# Side-chain changes in an antibody Fv directed at an ArsR family regulator

A proline in a short loop between helices marks this site on the target, an ArsR family transcriptional regulator from the Terrabacteria group. The binder is an antibody Fv. All structures and binding effects here are model predictions, and experiments might show otherwise.

Target sequence: MTAQLELVETFAALGDPVRQLIVERLAEGDATVNELAALFPISLQAVSRHIKVLEAAGVVSRSRVAQSRPVHLEAASLIRTADWLEAHRLRLESRYERLDAVLEELKES

Starting design: VH: EVQLVESGGGLVQPGGSLRLSCAASGFTFSTYAMNWVRQAPGKGLEWVSWIFGNGGLIYYADSVKGRFTISRDNAKNSLSLQMNSLRDEDTAVYYCARDLTDKARRGMDVWGQGTTVTVSS VL: DIQMTQSPSSVSASVGDRVTITCRASQGIYNRLAWYQQKPGKAPKFLIYAASTLASGVPSRFSGSGSGTDFTLTISSLQPEDFATYYCLQLNSVPLTFGGGTKVEIK

Numbering runs sequentially along each chain, without an antibody numbering scheme. At the start, the target's proline, Pro41, lies against heavy-chain Trp50 and Tyr59 and light-chain Val94. Its loop spans Phe40 to Ser43, beside a nonpolar helical patch of Pro17, Val18 and Leu21.

## Round 1: heavy-chain Tyr59→Ile

Heavy-chain Tyr59, in CDR-H2, rests on target Pro41 and Ile42 and is changed to isoleucine. Computationally, the variant binds far less favorably than the starting design, which is retained. No reliable pose emerges. A short, branched side chain probably cannot cover the loop as the aromatic ring does.

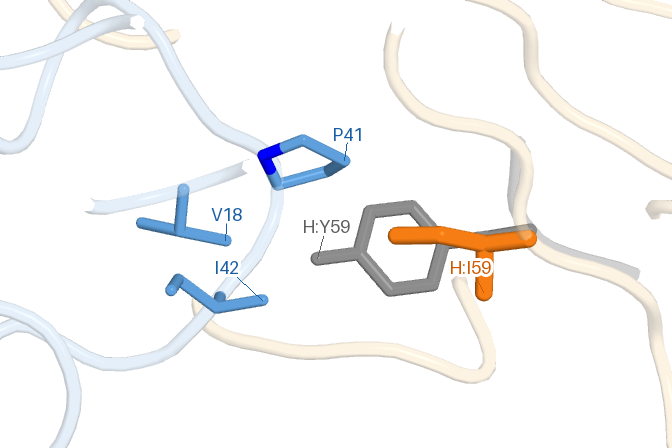
Heavy-chain Tyr59→Ile, with the old side chain in gray, the new one in orange, and target Val18, Pro41 and Ile42 in blue. Dashes in these pictures mark polar contacts in a single prediction; the text counts only contacts that most of the models share.

## Round 2: heavy-chain Leu57→Tyr

Tyrosine replaces heavy-chain Leu57, a CDR-H2 residue nestled among target Pro17, Val18, Leu21 and Phe40. The change is a large predicted loss for binding, and leucine stays. The variant cannot be placed with confidence, but a long ring tipped with a hydroxyl may fit this nonpolar patch poorly.

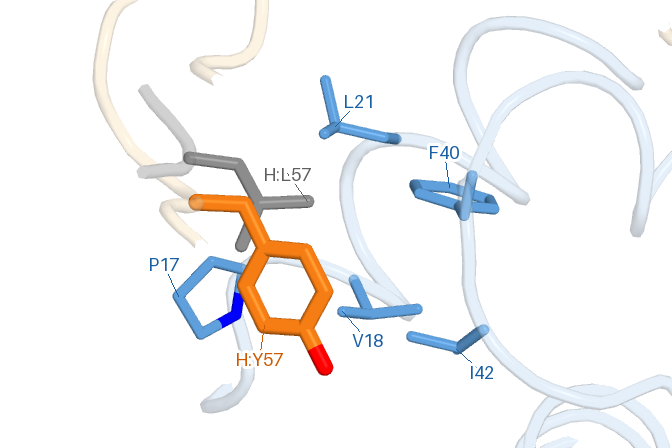
Heavy-chain Leu57→Tyr with target Pro17, Val18, Leu21, Phe40 and Ile42.

## Round 3: heavy-chain Leu57→Phe and light-chain Ser93→Arg

Heavy-chain Leu57, on the same patch, becomes phenylalanine, while light-chain Ser93, which contacts target Ile42 from CDR-L3, becomes arginine. Relative to the starting design, the pair is expected to be highly detrimental to binding, and neither change is kept. The pose is again uncertain. Phenylalanine lacks tyrosine's hydroxyl, so ring bulk could be a shared problem, although the arginine may equally be responsible.

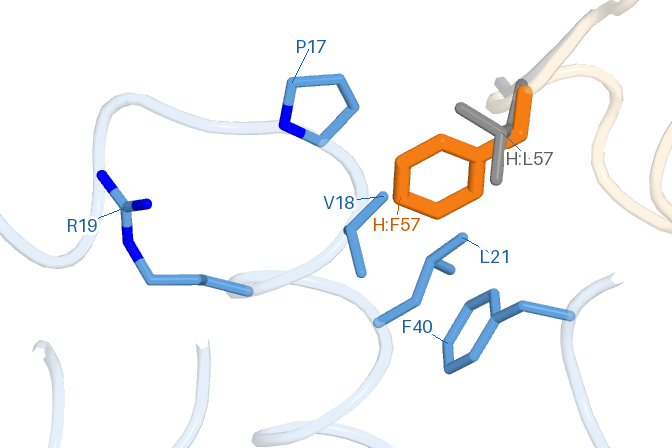
Heavy-chain Leu57→Phe, superimposed on the earlier pose, with target Pro17, Val18, Arg19, Leu21 and Phe40.

## Round 4: heavy-chain Thr101→Val

Heavy-chain Thr101 only grazes target Leu39 and is changed to valine. This CDR-H3 change strengthens predicted binding and gives the best design so far.

Val101 settles against target Ala38. Exchanging a hydroxyl for a methyl preserves the branched shape and plausibly suits this nonpolar neighbor better. Heavy-chain Arg105 meanwhile loses its hydrogen bonds to the backbone of target Ala37 and Ile42, which suggests that they are dispensable.

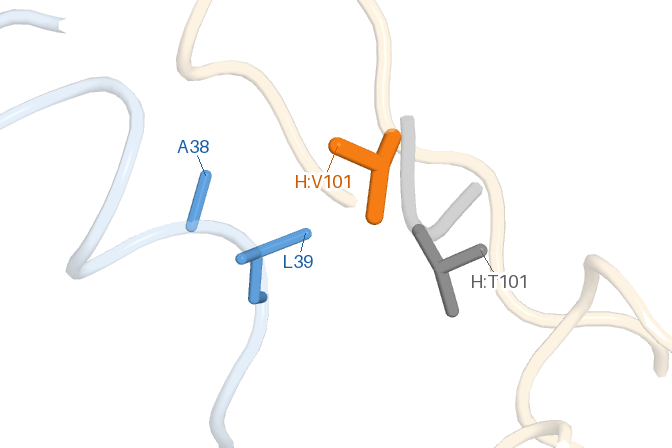
Heavy-chain Thr101→Val with target Ala38 and Leu39, the earlier binder superimposed on the new pose.

## Round 5: light-chain Tyr30→Asn

Light-chain Tyr30, in CDR-L1, lies against target Leu44 and becomes asparagine. Computationally, the variant binds more favorably than the best design so far, and the change is carried forward.

Asn30 makes no persistent target contact, but hydrogen bonds appear elsewhere, from heavy-chain Asn54 to target Glu24 and from light-chain Arg32 to the backbone of target Ile42. The benefit may therefore be indirect, with removal of the ring letting the Fv sit differently.

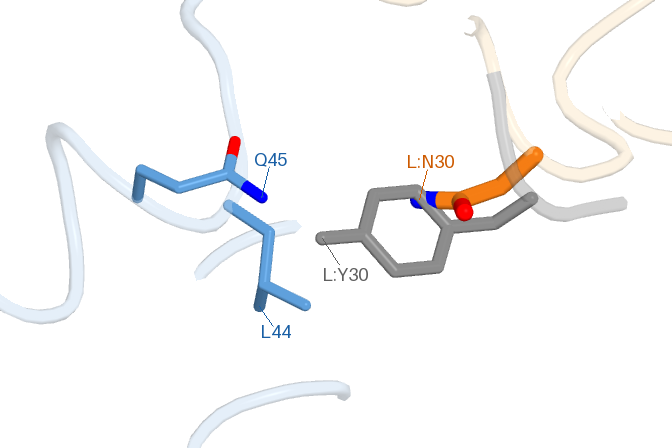
Light-chain Tyr30→Asn with target Leu44 and Gln45.

## Round 6: heavy-chain Asn54→Trp and light-chain Leu96→Tyr

Tryptophan replaces heavy-chain Asn54, the CDR-H2 hydrogen-bond partner of target Glu24, and tyrosine replaces light-chain Leu96, which brushes target Pro41 from CDR-L3. The pair is a predicted loss for binding and is dropped.

Trp54 finds no lasting contact, whereas Tyr96 presses on Pro41. Heavy-chain Val101 gains contact with target Phe40 as heavy-chain Phe52 loses it, and heavy-chain Arg106 bonds to the backbone of target Ala37. Light-chain Arg32 and Asn92 lose their hydrogen bonds to the backbone of target Ile42 and Ser43, respectively. The lost interactions may outweigh the new ones, but neither change can be blamed alone.

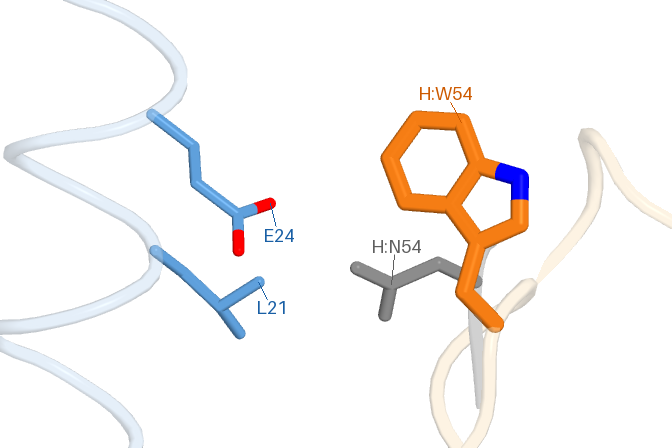
Heavy-chain Asn54→Trp with target Leu21 and Glu24.

## Round 7: heavy-chain Asn54→Lys

Heavy-chain Asn54, hydrogen-bonded to target Glu24, now becomes lysine. Relative to the best design so far, this is expected to be detrimental to binding, so asparagine remains. Despite its complementary charge, lysine hardly engages Glu24. As with tryptophan, the hydrogen bond disappears, suggesting that a compact amide fits here better than a larger side chain.

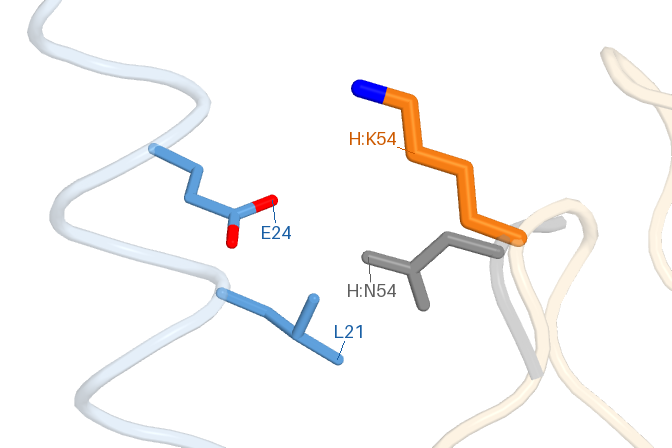
Heavy-chain Asn54→Lys with target Leu21 and Glu24.

## Round 8: heavy-chain Leu57→Asn

Heavy-chain Leu57, seated among target Pro17, Val18, Leu21 and Phe40, becomes asparagine. This CDR-H2 change greatly weakens predicted binding and is discarded. No dependable pose is obtained. Asparagine is near leucine in size but polar, so together with the aromatic variants it suggests that the patch requires both moderate size and nonpolar character.

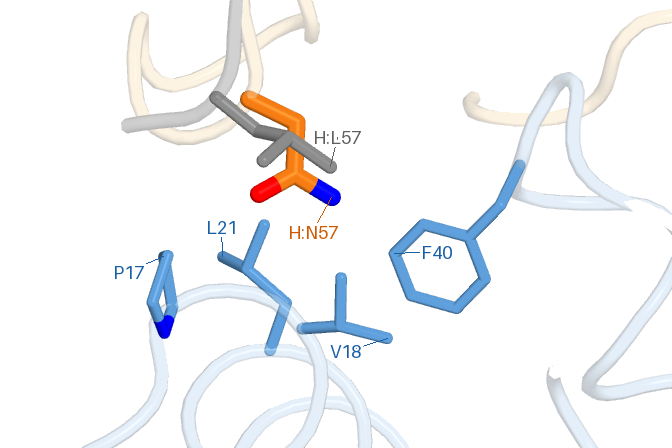
Heavy-chain Leu57→Asn, superimposed on the earlier pose, with target Pro17, Val18, Leu21 and Phe40.

## Round 9: heavy-chain Arg105→Gly

Heavy-chain Arg105, in CDR-H3, by now only skims target Ala38 and is changed to glycine. Computationally, the variant binds comparably to the best design so far, which stays unchanged. Gly105 has no stable contact. Although the arginine bonds to the target backbone in the starting design, it apparently contributes little at this stage.

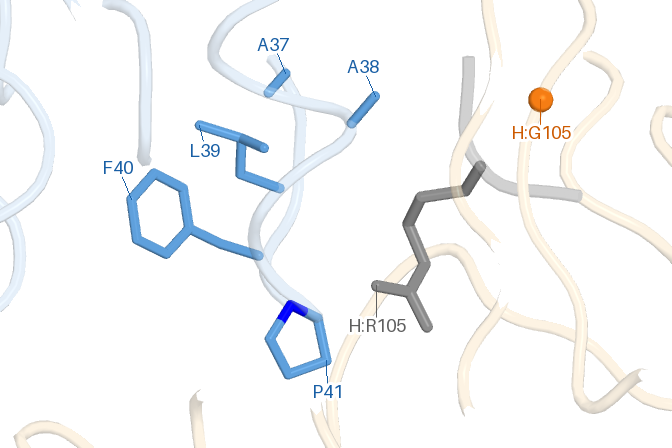
Heavy-chain Arg105→Gly with target Ala37, Ala38, Leu39, Phe40 and Pro41.

## Round 10: light-chain Val94→Ile

Isoleucine replaces light-chain Val94, a CDR-L3 residue that rests on target Pro41 and shares a backbone-to-backbone hydrogen bond with it. The change is a predicted loss for binding and is not adopted. Both interactions persist, so the contacts do not explain the result. The extra carbon may be awkward to accommodate beside the proline.

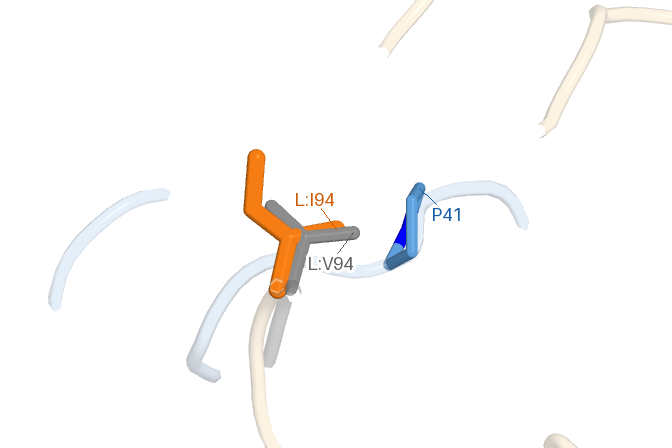
Light-chain Val94→Ile with target Pro41.

## Round 11: heavy-chain Tyr32→Lys and light-chain Val94→Thr

Heavy-chain Tyr32, in CDR-H1 and without sustained target contact, becomes lysine, while light-chain Val94, on target Pro41, becomes threonine. The pair is expected to be beneficial for binding relative to the best design so far, and both changes are carried forward.

Lys32 likewise makes no sustained contact. Thr94 keeps the packing and backbone hydrogen bond with Pro41, and light-chain Arg32 loses its bond to the backbone of target Ile42. Threonine preserves valine's size while adding polarity, but these contacts do not account for the gain, and the credit cannot be assigned to either change.

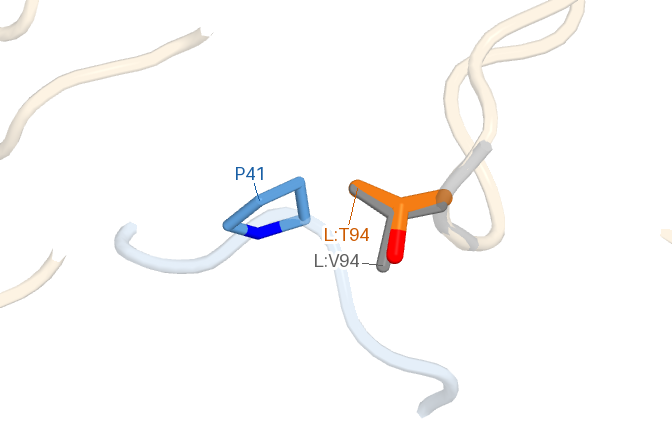
Light-chain Val94→Thr with target Pro41.

## Round 12: heavy-chain Gly56→Ala

Heavy-chain Gly56 lightly touches target Pro17 and Leu21 and becomes alanine. This CDR-H2 change leaves predicted binding about as it is, and glycine is retained. Ala56 leans on Leu21, while heavy-chain Asn54 loses its hydrogen bond to target Glu24. The two effects may offset each other.

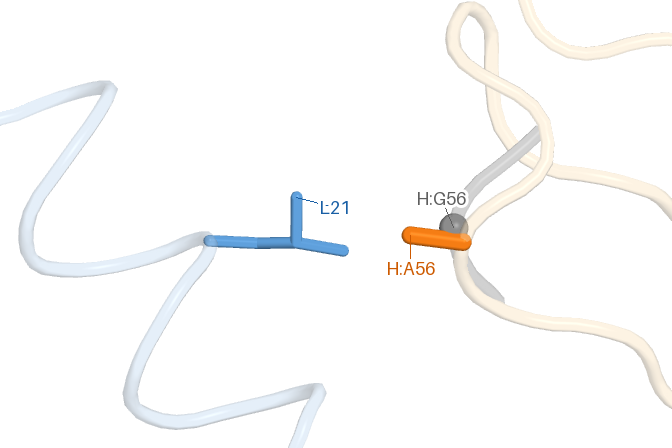
Heavy-chain Gly56→Ala with target Leu21.

## Round 13: light-chain Asn30→Ile

Light-chain Asn30, now in marginal contact with target Leu44, becomes isoleucine. Computationally, the variant binds about as well as the best design so far and is not kept. Ile30 restores packing against Leu44. Since neither isoleucine nor the original tyrosine improves on asparagine, that contact seems to be worth little from this position.

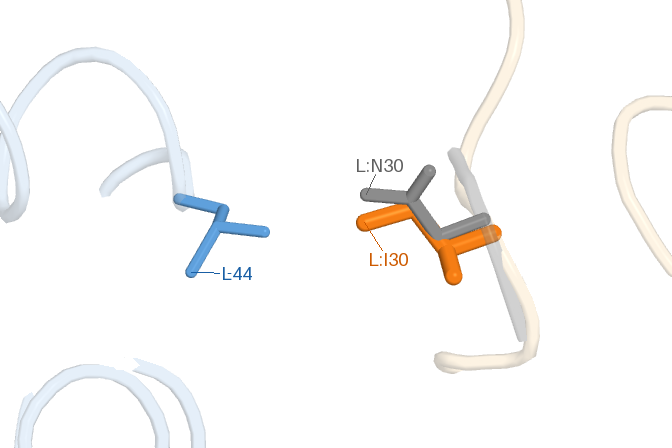
Light-chain Asn30→Ile with target Leu44.

## Round 14: heavy-chain Gly107→Met

Methionine replaces heavy-chain Gly107, a CDR-H3 residue with no consistent target contact. The change is predicted to be binding-neutral, and glycine stays. Met107 does not engage the target either, so its added nonpolar surface presumably goes unused at the interface.

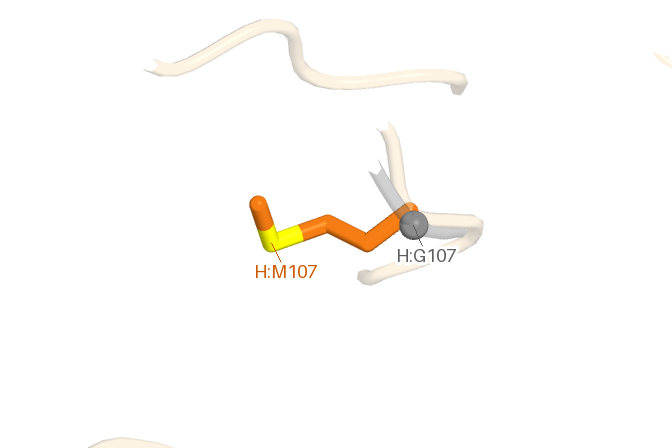
Heavy-chain Gly107→Met, with no target residue near enough to be shown.

## Round 15: heavy-chain Arg105→His and light-chain Thr53→Ile

Heavy-chain Arg105, grazing target Ala38, becomes histidine, and light-chain Thr53, in CDR-L2 and without a regular target partner, becomes isoleucine. Relative to the best design so far, the pair is expected to be neutral for binding, and neither change is adopted. His105 still only grazes Ala38, and Ile53 gains no partner, consistent with both positions being peripheral.

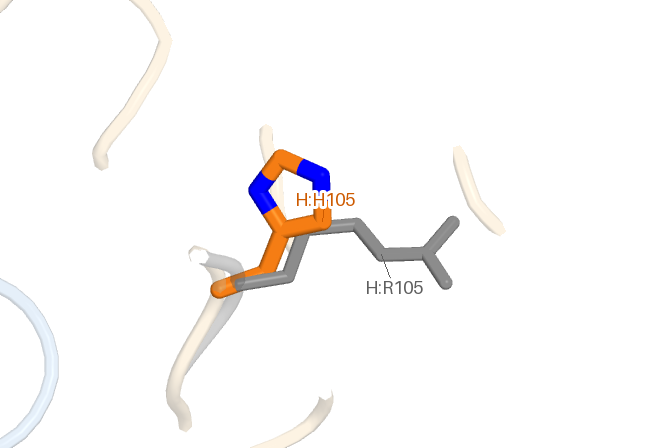
Heavy-chain Arg105→His, with no target residue near enough to be shown.

## Round 16: light-chain Thr94→Phe

Light-chain Thr94, which holds target Pro41 through packing and a backbone hydrogen bond, becomes phenylalanine. This CDR-L3 change sharply weakens predicted binding, and threonine is retained. The variant has no trustworthy pose. Taken with the milder loss for isoleucine, the result suggests that there is little room where the two backbones meet.

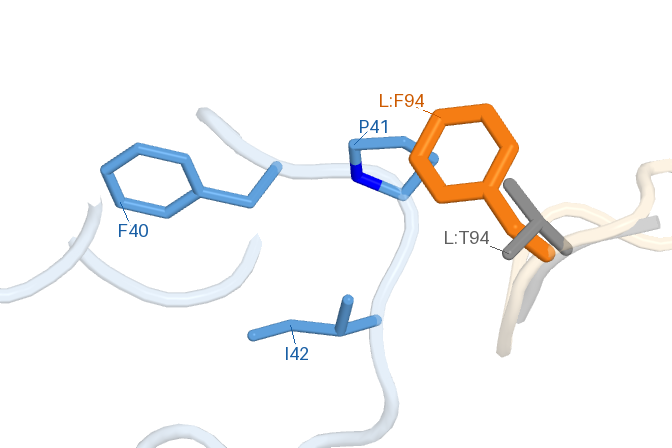
Light-chain Thr94→Phe, superimposed on the earlier pose, with target Phe40, Pro41 and Ile42.

## The design with heavy-chain Tyr32→Lys and Thr101→Val and light-chain Tyr30→Asn and Val94→Thr

The best design overall comes from round 11: VH: EVQLVESGGGLVQPGGSLRLSCAASGFTFSTKAMNWVRQAPGKGLEWVSWIFGNGGLIYYADSVKGRFTISRDNAKNSLSLQMNSLRDEDTAVYYCARDLVDKARRGMDVWGQGTTVTVSS VL: DIQMTQSPSSVSASVGDRVTITCRASQGINNRLAWYQQKPGKAPKFLIYAASTLASGVPSRFSGSGSGTDFTLTISSLQPEDFATYYCLQLNSTPLTFGGGTKVEIK

Its predicted binding is far better than that of the starting design, and its interface is modelled with moderate confidence.

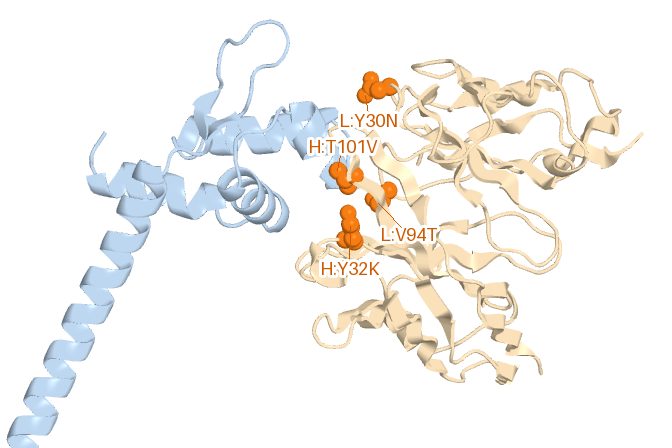
The whole final complex, with the target in pale blue, the binder in pale orange, and side chains that differ from the start as orange spheres.

## What the target wants from a binder

The predictions favor close packing around target Pro41 and the neighboring helical patch. Heavy-chain Trp50 and Tyr59 cover the proline with aromatic rings, while heavy-chain Phe52 and Leu57 bridge target Leu21 and Phe40. Among the residues tried, the heavy chain does best with a medium-sized aliphatic leucine at 57, tyrosine at 59, and a small, nonpolar valine at 101, against target Ala38.

Hydrogen bonds surround this core, mostly to the target backbone. Heavy-chain Arg106 reaches target Ala38 and Phe40, and the backbones of light-chain Asn92 and Thr94 pair with target Ser43 and Pro41, respectively. The predictions also favor a short amide at heavy-chain 54, facing target Glu24, and a side chain of threonine's or valine's size at light-chain 94.

They disfavor aromatic or polar replacements for heavy-chain Leu57, isoleucine at heavy-chain 59, long side chains at heavy-chain 54, added bulk at light-chain 94 and tyrosine at light-chain 30. The changes tried at the margins, at heavy-chain 105 and 107 and light-chain 53, bring no predicted gain.